# Nanobody variants against SdhE

The target is the FAD assembly factor SdhE from Burkholderiales.

Target sequence: MTPPAAPSALPPQGGAPSGPAEPDPRRLLGSTDLSRLKWRCRRGLLENDLFIERFFQRHEASLTNRHADGMAVLMDLADNDLLDLLLCRREPEGELHRPEVIEVLGMLRARPPASAPAAP

Starting nanobody, numbered sequentially along the chain: QVQLQESGGGLVQAGGSLRLSCAASGSISSINVMGWYRQAPGKQRELVAVIVDGGTNYADSVKGRFTISRDNAKNTVYLQMDSLRPEDTAVYYCNAKNHGPYYQEYWGQGTQVTVSS

A model of the two together, with the target as the first chain:
């Protein structure tokens, strides 16, 4: 891409101009993109759906384009592979060893407090 | 590791303004989401506002009246509350999150805001 190289030597998509503009990974998801992400994440095994529901209940107001990218990678997995990651039976390796995937996996794995009083 | 201290709550008449502050201290370098929640008596805690590097988000009930902002030099987040209404009466809690492989979430102790008619 730049000094030294020109853009898109990597299949970037993190690139500067001259390719299609990449969404800023730090930008909050708009309501349309959030709804599309939630719809894309609804499927499969009941245990997976419980983790995903809690994730959105807790985090949806603060999700960014980077989070959507990480979630998309996880949602392409088969249900049992995703569940193994959610239950910490496996750690992300190979193509899953990406910062955006590791970030959202950590958020998915976190559990809310039990039915304790609302305030700490 | 992270401590949050709220301040700025109090009693105010409807239509008035308050500014809440939340100072973060401790191991704050990993904090990337900060926000305000509130809990009225008998109600569940609800999101009020959140700030990340890429923007802000607000509950519909406060849009246009409340503004969240952040002073990174002071590690402090603010909630400017204008045009206050009695239904804004609640304990307001600061929240901070580390979105990473070792997710952690921190809460302040809360500050009371009371809006009288």
């Amino acid at each position: 891409m730049t000094p030294p190289a020109a853009p898109s030597a990597l299949p970037p998509q993190g690139g500067a101009p001259s390719g299609p503009a990449e969404p800023d990974p730090r930008r909050l998801l708009g309501s349309t993109d959030l709804s599309r992400l939630k719809w894309r994440c609804r499927r499969g095994l009941l245990e997976n759906d419980l983790f995903i529901e809690r994730f959105f209940q807790r985090h949806e107001a603060s999700l960014t384009n980077r989070h959507a990218d990480g979630m998309a990678v996880l949602m392409d997995l088969a249900d049992n592979d995703l569940l193994d990651l959610l239950l910490c039976r496996r750690e992300p390796e190979g193509e899953l060893h990406r910062p955006e995937v590791i970030e959202v996996l950590g958020m998915l794995r976190a559990r809310p407090p039990a039915s304790a009083p609302a305030a700490p | 590791q992270v401590q949050l201290q709220e301040s700025g709550g109090g009693l105010v008449q409807a239509g008035g303004s308050l500014r809440l502050s939340c100072a973060a201290s401790g191991s704050i370098s990993s904090i990337n989401v900060m926000g305000w929640y509130r809990q009225a008596p008998g109600k569940q805690r609800e999101l009020v506002a959140v700030i990340v590097d890429g923007g802000t988000n607000y509950a519909d009930s406060v849009k246009g009246r409340f503004t969240i902002s952040r002073d990174n030099a002071k590690n402090t987040v603010y909630l400017q509350m204008d045009s206050l209404r009695p239904e804004d009466t609640a304990v307001y809690y600061c929240n901070a999150k580390n979105h990473g492989p070792y997710y952690q979430e921190y809460w302040g102790q809360g500050t009371q805001v009371t809006v009288s008619s």

All structures and outcomes here are computed predictions, and none was confirmed by experiment.

## 1. D53S + Y103W

Binder D53 in CDR2 grazed target R26, while Y103 in CDR3 lay against target H59, M107 and A110. The variant was predicted to bind more tightly and became the current lead. S53 still only grazed R26, but W103 reached target R58, A110 and R111 through P113. The pose shifted, and binder N98 gained a hydrogen bond to R58. The broader ring may have helped, though the swaps were not separated here.

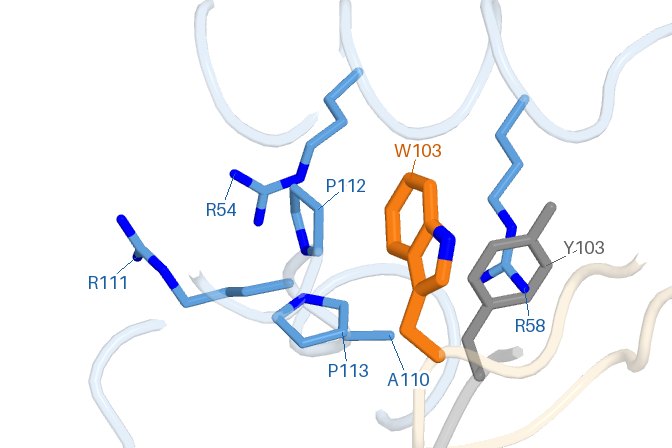
Y103W beside target R58 and A110 through P113, with the old binder overlaid on the new pose, the old side chain gray, the new one orange and target residues blue. Only one of the repeated predictions is pictured each time, with dashes for its possible hydrogen bonds; the text counts only contacts that most of the models share.

## 2. G54N + G55I

These CDR2 glycines lightly touched the target, G54 along the R26–L28 loop and G55 at L28. Predicted affinity was lower. I55 packed against L28, but N54 made no lasting contact, and binder N57 lost its hydrogen bond to the target A61 backbone. The turn may need glycine's flexibility.

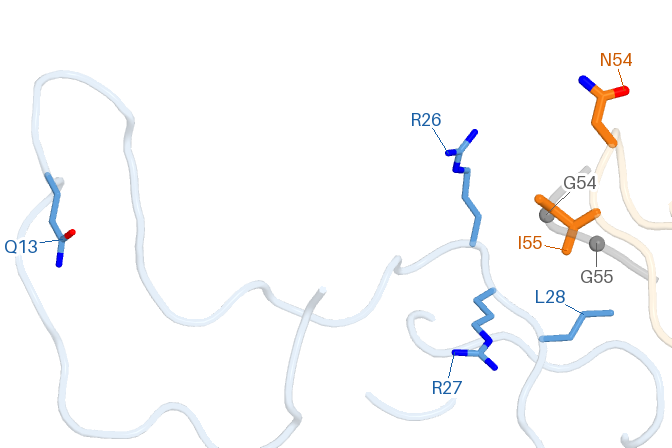
G54N + G55I near target R26, R27 and L28.

## 3. N98D

Binder N98 in CDR3 hydrogen-bonded to target R58. With aspartate there, the modelled interface deteriorated. Although its charge could complement arginine, D98 found no steady partner. The pose moved and binder K97 lost its bond to the R58 backbone, so the cost may have come from rearranging the loop.

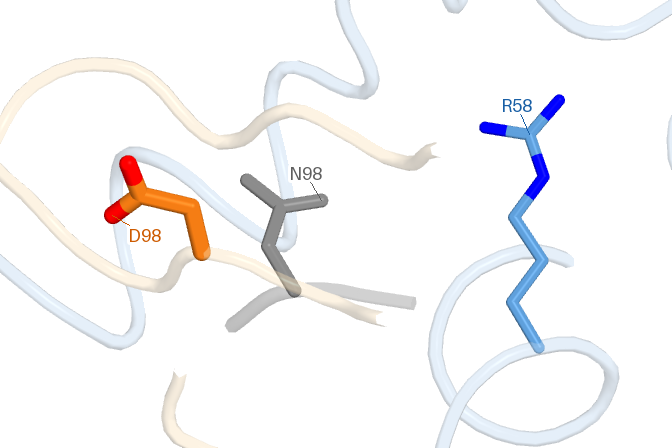
N98D near target R58.

## 4. V52Y + S53D + G54S + G55D

In CDR2, V52 rested on target L28, and the other three residues brushed the R26–L28 loop. This variant was predicted to bind more weakly. Y52 added target T64 and D55 bonded to the L28 backbone, but the pose shifted, and binder V50 and N57 lost their contacts with target A61. The new contacts apparently did not make up for those lost.

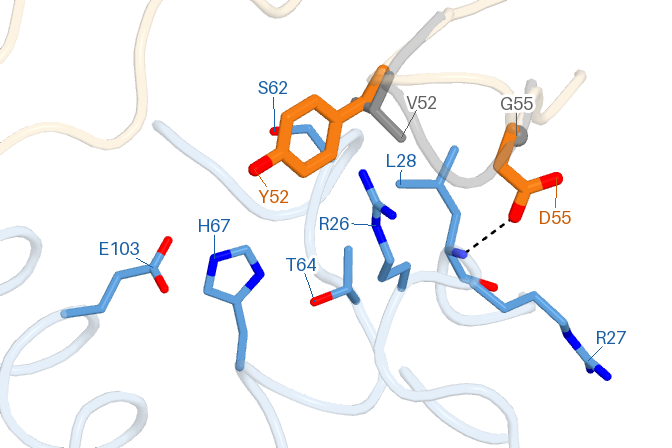
V52Y + G55D with target R26, R27, L28 and T64.

## 5. K97H + H99Y + W103Y + Q104E

In CDR3, K97 and Q104 hydrogen-bonded to target R58. H99 sat against target H59, S62, H67 and M107, and W103 covered R58 and A110 through P113. The modelled interface improved, and all four swaps were carried forward.

In a shifted pose, Y99 bonded to the target S62 backbone and packed against target H67, E103 and M107. Y103 returned to H59 and A110, H97 made only slight contact, and E104 had no steady partner. Binder E105 formed a salt bridge with R58, and binder P101 settled on target I102. Tyrosine 99 may have fitted well between the target's helices, but no single swap can be credited.

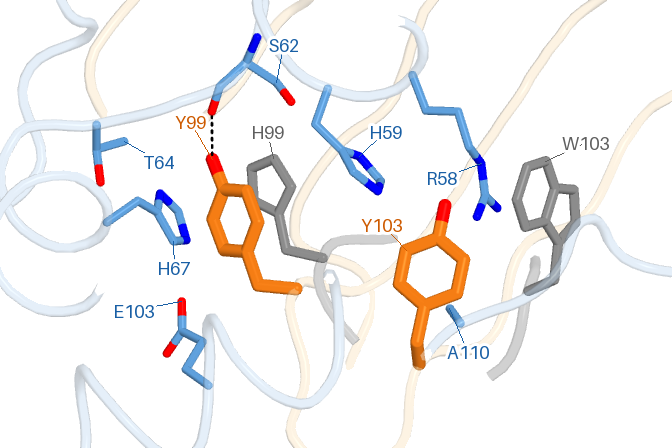
H99Y + W103Y among target H59, S62, H67, E103 and A110.

## 6. V50T + S53R

In CDR2, V50 packed against target A61 and S53 skimmed target R26. Predicted affinity was much lower. T50 bonded to the A61 backbone, while binder N57 lost its own bond there as the pose moved. R53 placed a positive charge beside R26. Repulsion and the displaced hydrogen bond are both plausible causes.

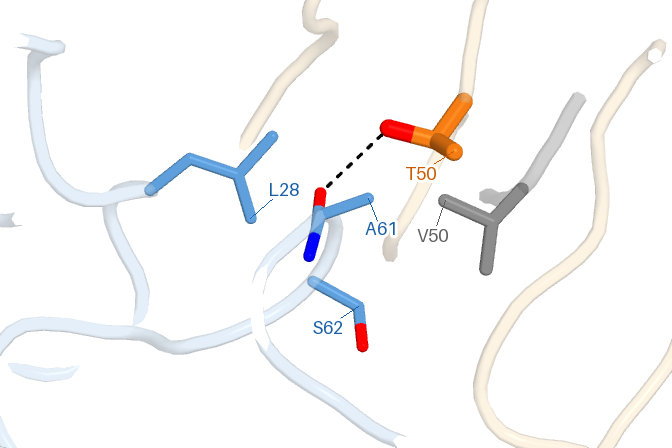
V50T near target L28, A61 and S62.

## 7. V50F + V52Q

These CDR2 valines made nonpolar contacts with target A61 and L28, respectively. The modelled interface deteriorated sharply. No reliable pose emerged, so new contacts could not be assigned. Phenylalanine may have been too bulky beside A61, or glutamine too polar for L28.

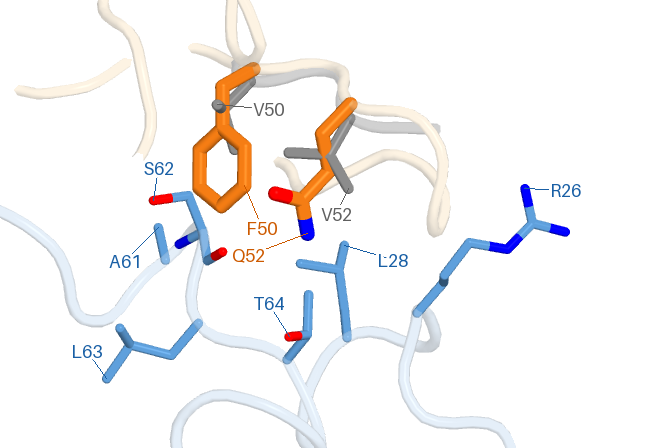
V50F + V52Q overlaid on the earlier design's pose, near target L28, A61 and S62.

## 8. N57V

Binder N57 in CDR2 hydrogen-bonded to the target A61 backbone. The valine variant was predicted to bind far more weakly, and its placement on the target was uncertain. Valine's side chain cannot form hydrogen bonds, which suggests that this polar contact helped anchor CDR2.

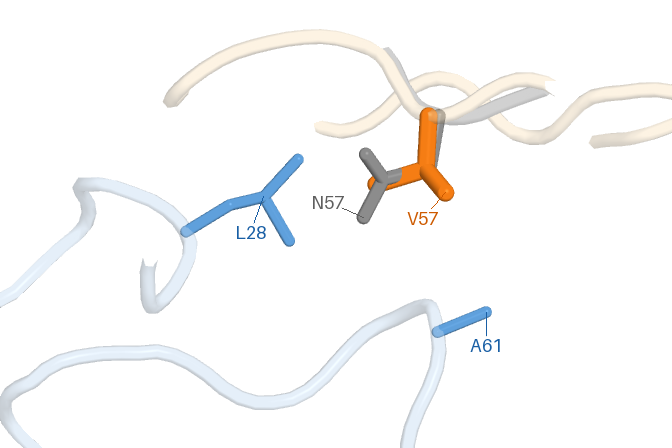
N57V with target L28 and A61.

## 9. P101A

P101 in CDR3 lay against target I102. Alanine gave a lower predicted affinity. It only grazed target I102 and G106, so proline probably supplied useful nonpolar surface, and may also have stiffened the loop.

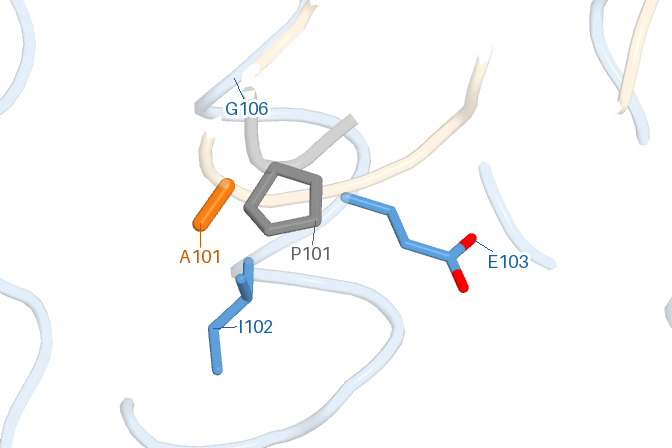
P101A beside target I102, E103 and G106.

## 10. H97G

Binder H97 in CDR3 made only glancing contact with target H59 and S62. The variant was predicted to bind more tightly and replaced the current lead. G97 had no steady contact, but binder Y103 gained a backbone-to-backbone hydrogen bond with target G106. Binder V33 and Y99 lost contacts with S62, and Y103 left target A110. Removing the side chain may have let CDR3 settle against the helix carrying G106.

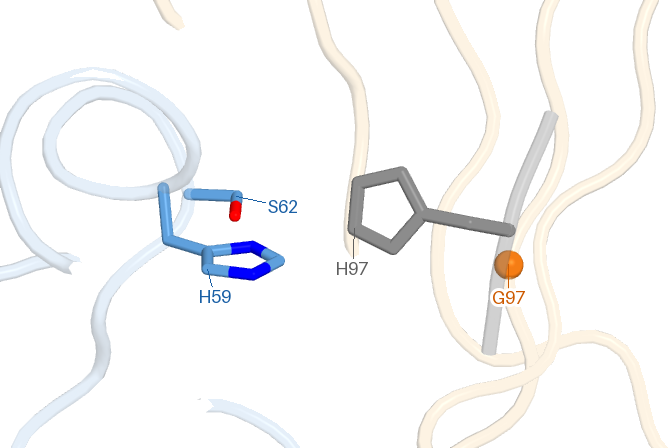
H97G near target H59 and S62.

## 11. S53G + Y99N + Y103R + E105S

Binder S53 brushed target R26, and Y99 packed against target H67, E103 and M107. Binder Y103 engaged target H59, M107 and G106, while E105 paired with target R58. Predicted affinity was far lower. The model could not place the variant with confidence, plausibly because two aromatic rings and a salt bridge were removed together.

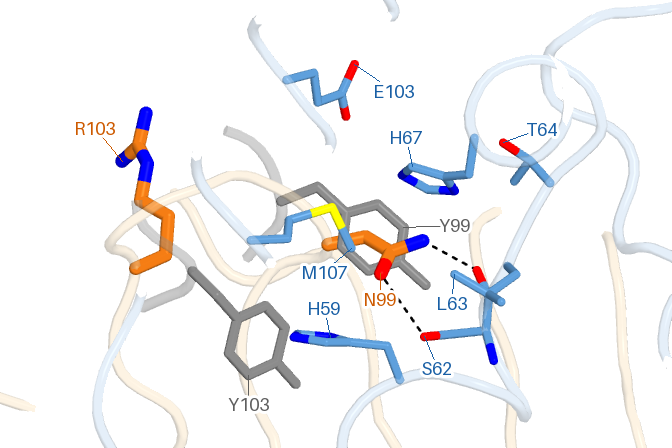
Y99N + Y103R with target H59, H67, E103 and M107.

## 12. S53D

S53 in CDR2 was in marginal contact with target R26. Restoring aspartate left predicted affinity essentially unchanged, and the current lead kept serine. D53 also just grazed R26, forming no salt bridge. This hints that the first variant's gain came from Y103W, although the surrounding sequence had since changed.

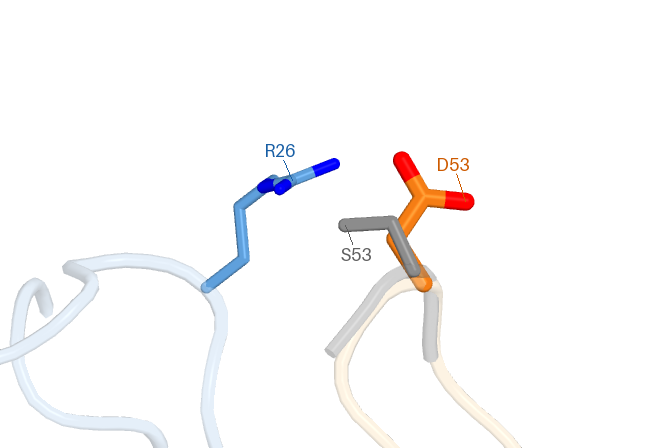
S53D near target R26.

## 13. Y99T

The ring of binder Y99 spanned target H67, E103 and M107. With threonine, the modelled interface deteriorated greatly. T99 reached only target E103, and binder Y103 lost its backbone bond to target G106. A short side chain apparently could not bridge the two helices or support the rest of CDR3.

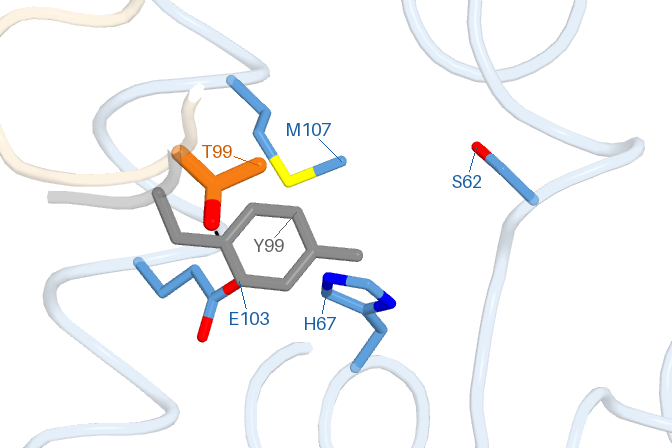
Y99T among target H67, E103 and M107.

## 14. G54S + Y99H + G100E + P101A

Binder G54 skimmed the target R26–L28 loop, and G100 skimmed target I102, E103 and G106. Y99 packed against target H67, E103 and M107, and P101 against I102. The variant was predicted to bind much more weakly, with no dependable pose. P101A had already been unfavorable alone, and E100 may have been repelled by target E103. Histidine 99 had been compatible with binding in earlier models, so it cannot simply be blamed.

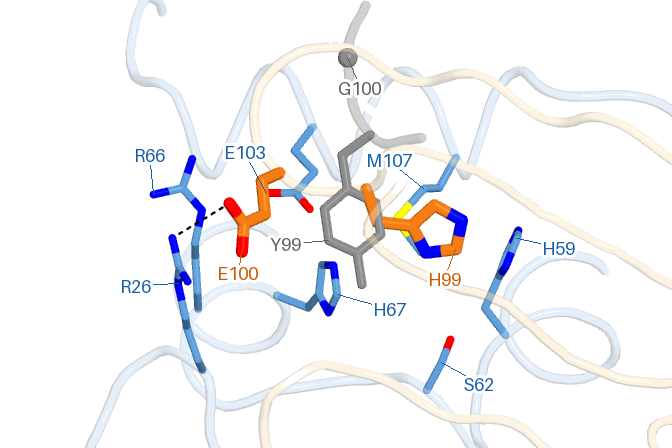
Y99H + G100E near target H67, E103 and M107.

## 15. V52L + N57T + G100S + Y103F

Binder V52 and N57 both touched target L28, and N57 also bonded to the target A61 backbone. G100 lay lightly on the target helix around G106, while Y103 engaged H59, M107 and G106. Predicted affinity fell steeply.

In a shifted pose, T57 kept a bond to A61, and F103 kept the tyrosine's contacts while adding target R58 and R109. However, L52 moved to target S62, T57 no longer touched L28, and S100 only grazed target I102. Binder Y99 lost H67 and P101 lost I102. This lost packing probably outweighed the gains.

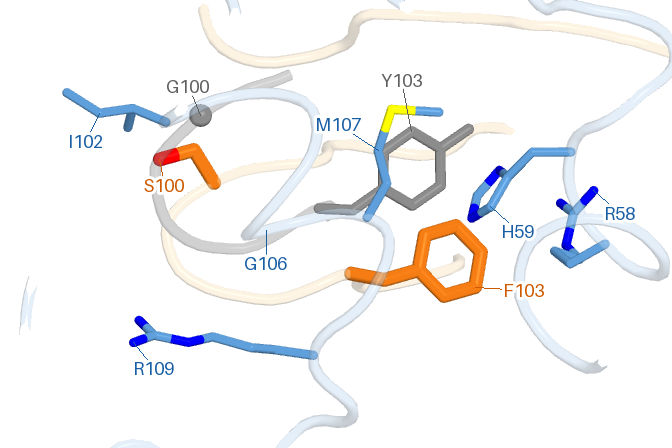
G100S + Y103F with target R58, H59, I102, G106, M107 and R109.

## 16. V50I + N57Y + G100S + Y103W

Binder V50 and N57 held target A61, with N57 also touching L28. G100 brushed the helix around target G106, and Y103 contacted H59, M107 and G106. The modelled interface deteriorated severely, leaving no trustworthy pose. Since tryptophan 103 had been accepted earlier, losing the N57 amide or crowding position 100 seems a likelier cause, though neither was isolated here.

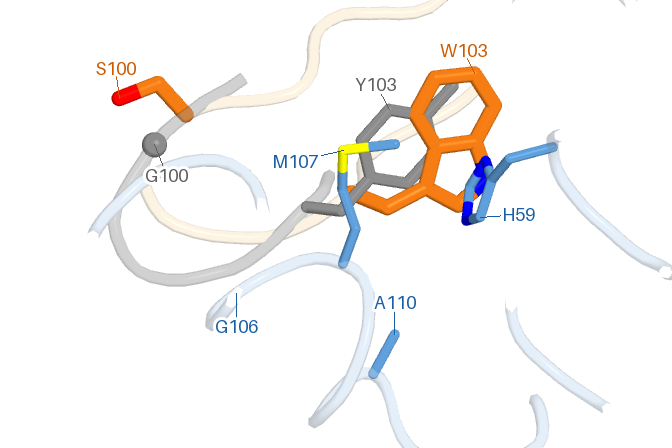
G100S + Y103W near target H59, G106, M107 and A110.

## The final design

Variant 10 was the best overall, with a confidently modelled interface and much higher predicted affinity than the start. Its net changes were D53S + K97G + H99Y + Q104E.

Final sequence: QVQLQESGGGLVQAGGSLRLSCAASGSISSINVMGWYRQAPGKQRELVAVIVSGGTNYADSVKGRFTISRDNAKNTVYLQMDSLRPEDTAVYYCNAGNYGPYYEEYWGQGTQVTVSS

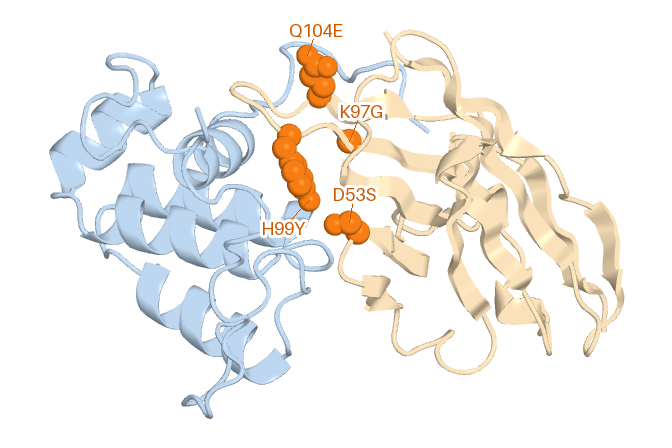
The final complex, with the target pale blue, the binder pale orange and side chains that differ from the start as orange spheres.

## What the predictions favor

In CDR3, the predictions favor an aromatic ring at binder position 99, spanning target H67, E103 and M107. A second ring at binder 103 covers target H59 and M107, with its backbone bonded to G106. Proline suits 101 against target I102, and glycine was preferred to histidine at 97. Binder E105 supplies a salt bridge to target R58, though it was never changed alone.

In CDR2, the favored arrangement has compact valines at 50 and 52 against target A61 and L28, with N57 bonded to the A61 backbone. Position 53 accepts serine or aspartate.

The predictions argue against a short side chain at 99, aspartate at 98, alanine at 101 and a nonpolar residue at 57. Arginine at 53, replacements for the two valines, and side chains at glycines 54, 55 and 100 also fared poorly, but only in combined swaps, so those warnings are less certain.